Scientist: The target is an MmpS family membrane protein from Pseudonocardiaceae, with this sequence: MIKKTLSATVAVAAVAGLAACSNPTGKSWAITYEVTADSTASVTEISYGQSPDRYQDKVSQHKMDGPLGLPWKQDVIVSAGKDASVTATPSGAVTLSCRILLDKTKELAKASSPAPGKPVTCKHTTDS

The starting binder is this nanobody, with both chains numbered sequentially: EVQLVESGGGLVQAGGSLRLSCVASGITIGDRNLAWYRQPPGNERDWVATILGDLIFYADSVKGRFTVSRDNAKNTLYLQMNSLEPEDTATYYCWDDELDIWGQGTLVTVSS

All structures and binding outcomes here are computed, not measured.

Leu52Lys changes a CDR2 leucine that rests against the target's Ala30 and Ile77. Is this variant predicted to bind less well than the starting design?

Colleague: Yes, less well. The lysine keeps Ala30 but loses Ile77, probably because a charged tip suits that nonpolar patch poorly. The starting design remains the running best.

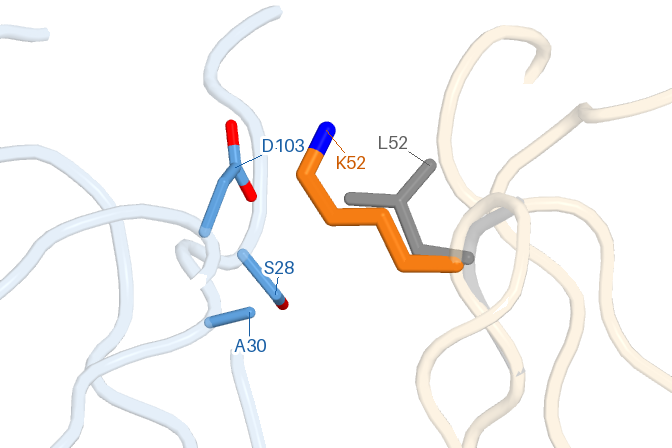
Leu52Lys near target Ser28, Ala30 and Asp103, with the old side chain gray, the new one orange and target residues blue. These views use one predicted model apiece and draw its polar contacts as dashes; the discussion ignores those that don't recur across predictions.

Scientist: Also in CDR2, Phe57 lies on the target's Asp75, Val76 and Ile77. What does Phe57Met do to predicted affinity?

Colleague: It raises it, so Met57 is carried forward. Methionine gives up Asp75, keeps Val76 and Ile77, and reaches the target's Gln50 and Pro52. The binder's Thr50 gains a hydrogen bond to the Pro52 backbone, and its Leu55 settles against Val76 and Ile77. A flexible nonpolar chain seems to seat this loop better than a ring.

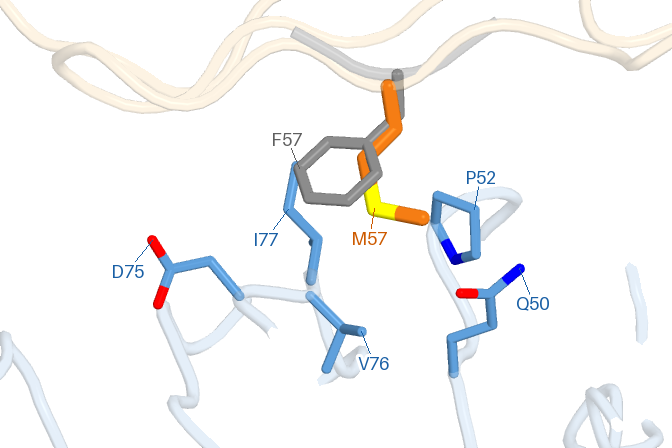
Phe57Met with target Gln50, Pro52, Asp75, Val76 and Ile77.

Scientist: Met57Phe/Glu98Asp replaces that methionine and shortens a CDR3 glutamate touching the target's Lys27. True or false: the pair strengthens predicted binding.

Colleague: False; it gets weaker. Asp98 still touches Lys27, but the pose shifts and Phe57 misses Gln50 and Pro52. The binder's Leu55 leaves Val76 and Ile77, and its Asn33 loses a hydrogen bond to target Ser28. That fits the previous comparison at 57, though Asp98 may contribute.

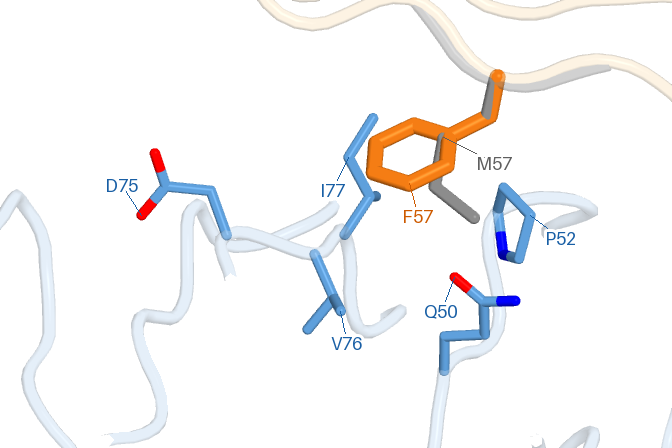
Met57Phe with target Gln50, Pro52, Asp75, Val76 and Ile77.

Scientist: In CDR3, Asp97 forms a salt bridge and a backbone hydrogen bond with the target's Arg54, touches Lys27 and bonds to the Ser28 backbone. How should Asp97Arg rank against the running best?

Colleague: Far below it in predicted binding, with no reliable docking arrangement. There are no new contacts to interpret, but a positive charge beside Arg54 and Lys27 would plausibly be repelled.

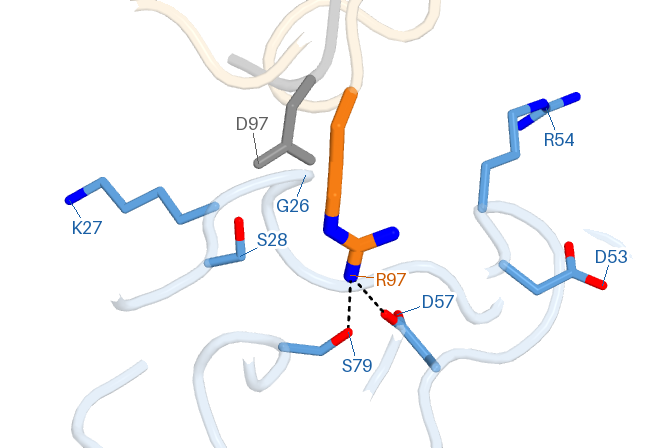
Asp97Arg with target residues including Gly26, Lys27, Ser28 and Arg54.

Scientist: Leu52Gly/Leu55Thr changes two CDR2 leucines. The first covers the target's Trp29, Ala30 and Ile77, the second Asp75, Val76 and Ile77. Is this variant expected to bind less well?

Colleague: Yes, much less well. Thr55 keeps the same partners, but Gly52 only grazes Ile77, and the binder's Thr50 leaves that residue as the pose moves. Lost nonpolar cover is a likely cause, though the two substitutions can't be separated.

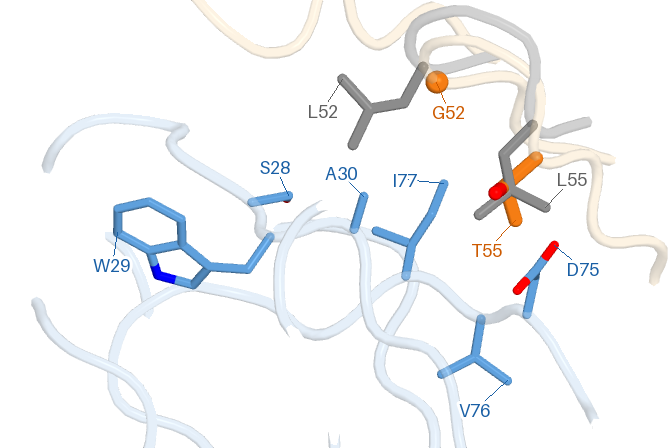
Leu52Gly/Leu55Thr with target Trp29, Ala30, Asp75, Val76 and Ile77.

Scientist: What does Leu55Tyr do to predicted affinity, starting from the same leucine on target Asp75, Val76 and Ile77?

Colleague: It lowers it. Tyrosine keeps those contacts, adds the target's Ala30, Ile31 and Lys104, and hydrogen bonds to Thr32. But the pose shifts, and the binder's Thr50 loses its bond to the Pro52 backbone. Making room for the ring may cost more than the extra contacts return.

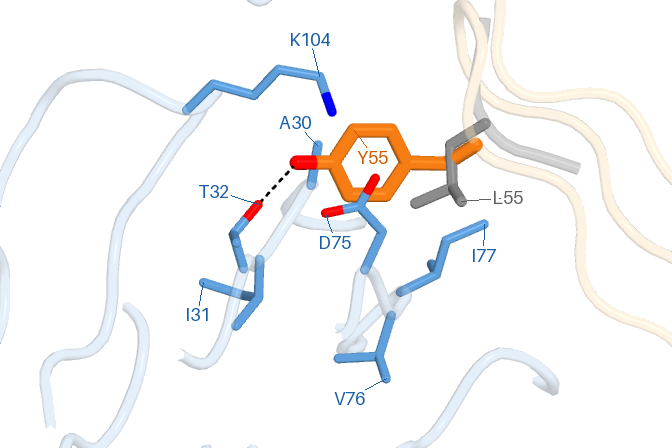
Leu55Tyr with target Ala30, Ile31, Thr32, Asp75, Val76, Ile77 and Lys104.

Scientist: Thr50Asp/Glu98Arg alters the CDR2 threonine that bonds to the target's Pro52 backbone and touches Ile77, along with the glutamate beside target Lys27. True or false: predicted binding improves.

Colleague: False; it is far weaker, and no trustworthy pose emerges. Asp50 could bury a charge near Ile77 and the target's acidic Asp53, while Arg98 could repel Lys27. Either or both might be responsible.

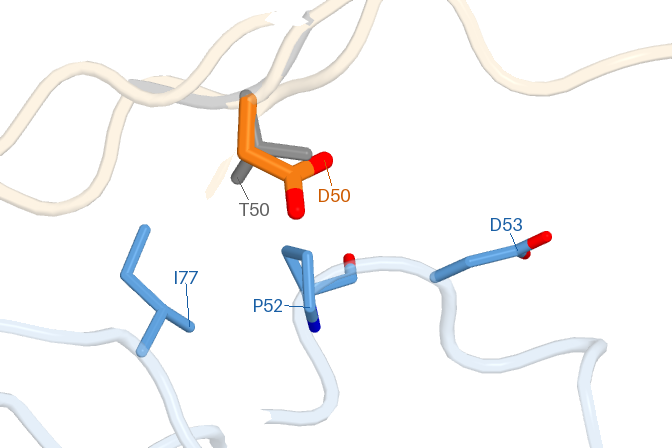
Thr50Asp with target Pro52, Asp53 and Ile77.

Scientist: Met57 spans the target's Gln50, Pro52, Val76 and Ile77. Where should Met57Arg rank?

Colleague: Far below the running best, by prediction. The binder shifts, and of those contacts arginine retains only Ile77. It is long and flexible too, so its bulky charged end is the likely problem on this largely nonpolar surface.

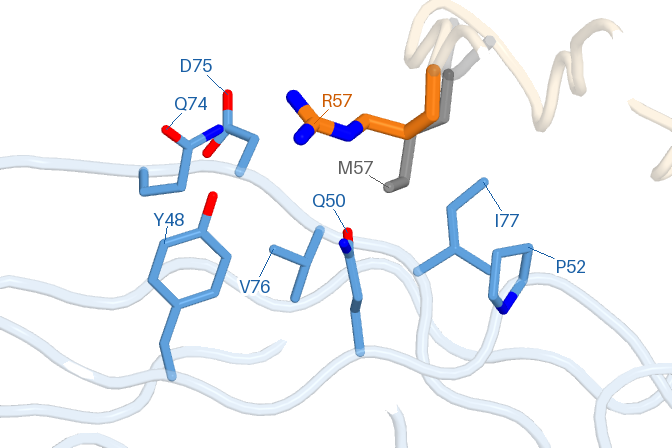
Met57Arg with target residues including Gln50, Pro52, Val76 and Ile77.

Scientist: Asp97Asn/Glu98Gln turns two CDR3 acids into amides. Asp97 engages the target's Lys27, Ser28 and Arg54, and Glu98 touches Lys27. Is the variant predicted to bind less well?

Colleague: Yes, less well. Asn97 moves to the target's Gly26 and bonds to its backbone, while Gln98 has no lasting contact. The binder's Leu55 picks up target Ala30, but the salt bridge from 97 is gone. Removing both charges with little in return probably hurts beside this basic patch.

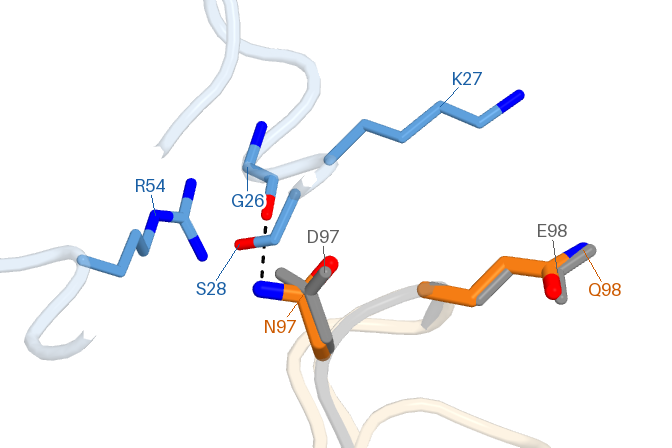
Asp97Asn/Glu98Gln with target Gly26, Lys27, Ser28 and Arg54.

Scientist: In CDR1, Asn33 hydrogen bonds to the target's Ser28. In CDR3, Asp100 forms a salt bridge with target Arg54 and a hydrogen bond with Tyr55. What does Asn33Asp/Asp100Tyr do to predicted affinity?

Colleague: It lowers it sharply, leaving the binder without a dependable placement. Tyrosine cannot form that salt bridge, which may matter, but the new charge at 33 could also be at fault.

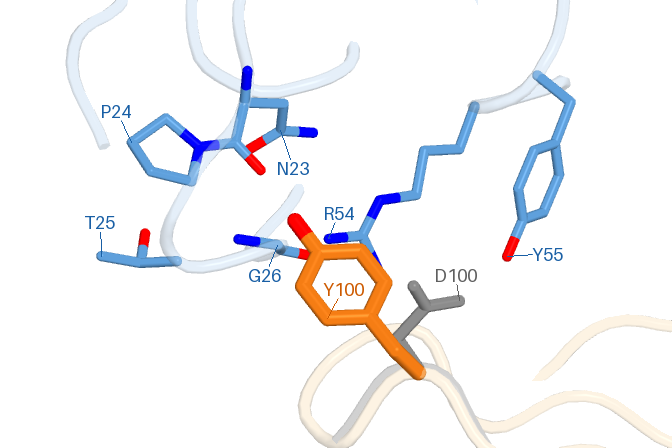
Asp100Tyr with target residues including Thr25, Gly26, Arg54 and Tyr55.

Scientist: Arg32Tyr/Trp95Glu changes a CDR1 arginine with no stable target contact, and a CDR3 tryptophan that lies against the target's Arg54 and Tyr55 and hydrogen bonds to the latter. True or false: predicted binding strengthens.

Colleague: True, and both substitutions join the running best. Glu95 forms a salt bridge with Arg54 and still bonds to Tyr55, while Tyr32 makes no steady contact. In the shifted pose, the binder's Asp97 rests against Arg54, and the bonds from its Asn33 to target Ser28 and from Asp97 to the Ser28 backbone are lost. The new charge pairing is a plausible explanation, but Tyr32 could help indirectly.

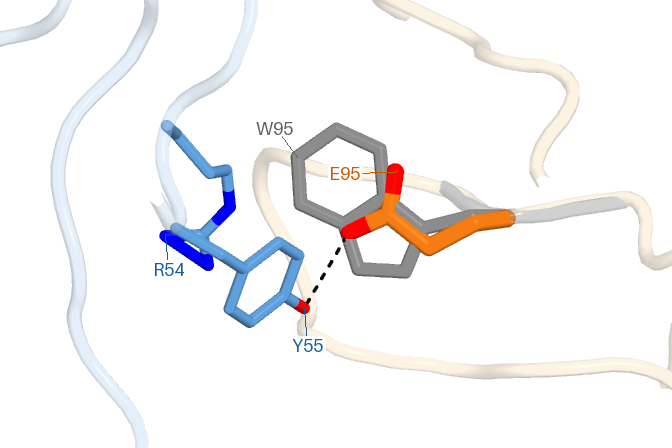
Trp95Glu with target Arg54 and Tyr55.

Scientist: Met57 still touches target Gln50, Pro52, Val76 and Ile77. How should Met57Val rank against the new running best?

Colleague: Below it in modelled binding. Valine reaches only Ile77. As the pose moves, the binder's Asp97 gains contact with target Lys27 and Ser28, but framework Tyr37 loses target Asp53, and Thr50 loses its bond to the Pro52 backbone. Nonpolar character apparently isn't enough without reach.

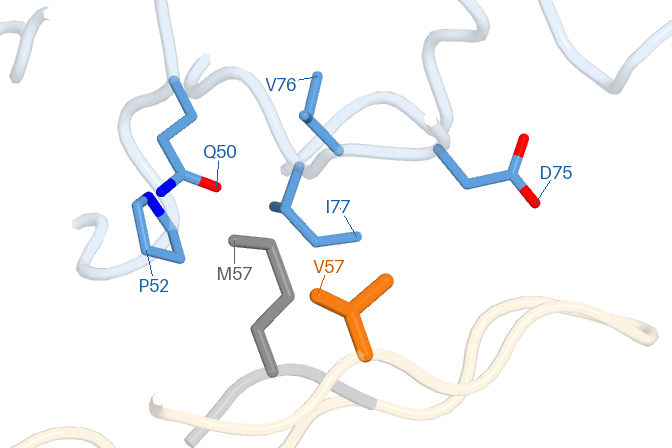
Met57Val with target Gln50, Pro52, Asp75, Val76 and Ile77.

Scientist: Asp97 now hydrogen bonds to the target's Ser28 and lies against Arg54, bonding to it through its own backbone. Is Asp97Trp predicted to bind less well?

Colleague: No, it is predicted to bind better, and Trp97 is kept. The ring rests on target Gly26 and Arg54. With a shift in pose, the binder's Tyr37 gains a hydrogen bond to the Arg54 backbone, while its Asp100 loses the one to Tyr55. Since Glu95 and Asp100 already pair with Arg54, position 97 may be free to trade charge for a broad surface. The earlier variants there lacked Glu95.

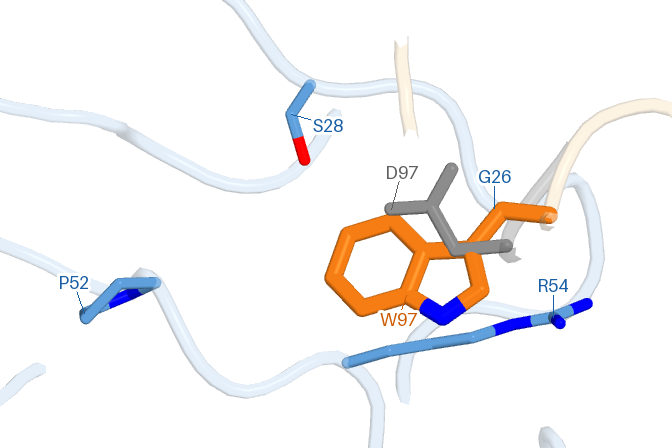
Asp97Trp with target Gly26, Ser28, Pro52 and Arg54.

Scientist: Met57Phe/Glu95Trp restores two starting residues. Met57 covers target Gln50, Pro52, Val76 and Ile77, while Glu95 pairs with Arg54 and both touches and bonds to Tyr55. What happens to predicted affinity?

Colleague: It falls steeply, and no convincing pose is found. Phenylalanine was already the poorer choice at 57. Trp95 also removes an acid and might crowd the binder's Trp97, but each substitution's share is unknown.

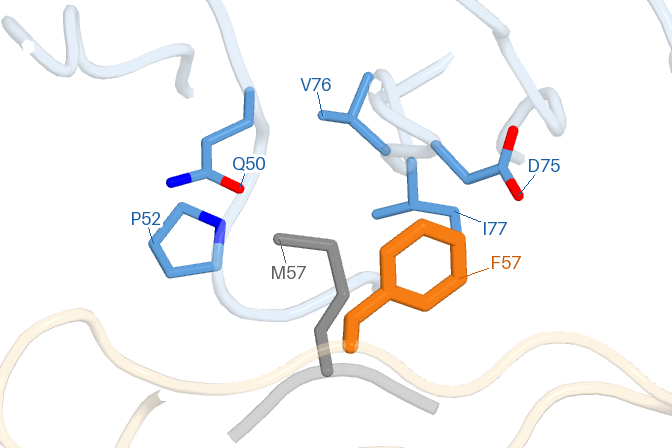
Met57Phe with target Gln50, Pro52, Asp75, Val76 and Ile77.

Scientist: Ile101, in CDR3, has no consistent contact with the target. True or false: Ile101Met strengthens predicted binding.

Colleague: False; it is essentially unchanged, so Ile101 stays. The pose moves, but methionine finds no steady partner either, as might be expected of a similar side chain off the interface.

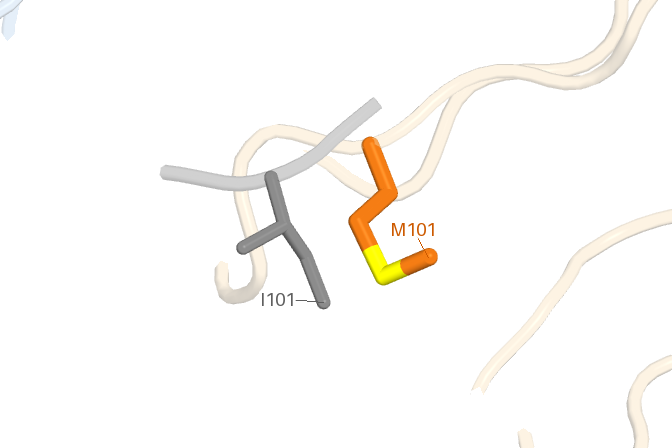
Ile101Met, with no target residue near enough to be drawn.

Scientist: Asn33 now only brushes the target's Gly26, Lys27 and Ser28, while Leu52 lies across Ser28, Trp29, Ala30 and Ile77. How should Asn33Gln/Leu52Phe rank?

Colleague: Below the running best in predicted binding. Gln33 touches Ser28 and bonds to its backbone, while Phe52 loses Ser28 but keeps the rest. The pose shifts, and the binder's Leu55 leaves Ala30. The ring may disturb how the loop sits, though Gln33 could equally be involved.

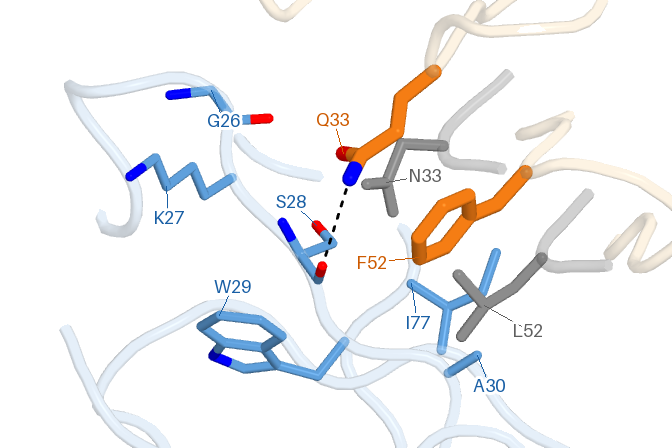
Asn33Gln/Leu52Phe with target Gly26, Lys27, Ser28, Trp29, Ala30 and Ile77.

Scientist: Which design comes out best overall?

Colleague: The one carrying Arg32Tyr/Phe57Met/Trp95Glu/Asp97Trp. It has a confidently modelled interface and is predicted to bind far better than the starting design. Its sequence is: EVQLVESGGGLVQAGGSLRLSCVASGITIGDYNLAWYRQPPGNERDWVATILGDLIMYADSVKGRFTVSRDNAKNTLYLQMNSLEPEDTATYYCEDWELDIWGQGTLVTVSS

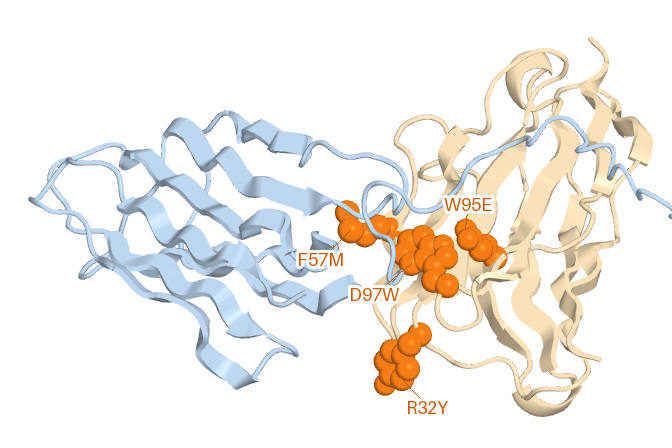
The final complex, with the target pale blue, the binder pale orange and side chains that differ from the start as orange spheres.

Scientist: What does this target want from a binder?

Colleague: The predictions favor nonpolar cover from CDR2 over the target's strands around Ala30, Val76 and Ile77. That means leucines at binder positions 52 and 55, a long, flexible methionine at 57, and Thr50 bonding to the target's Pro52 backbone.

At the target's loop from Pro52 to Tyr55, they favor acids at binder positions 95 and 100 to pair with Arg54 and, with those present, tryptophan at 97. Framework Tyr37 and Trp47 also hold this loop, though neither is varied. The evidence for Thr50, Glu95 and Asp100 comes from paired substitutions, and Tyr32's contribution is unresolved.

They disfavor charges in the CDR2 patch, shrinking its side chains or replacing them with rings, and bringing positive charge toward the target's Arg54 and Lys27. Extra contacts alone do not ensure better predicted binding, especially when neighboring residues lose theirs.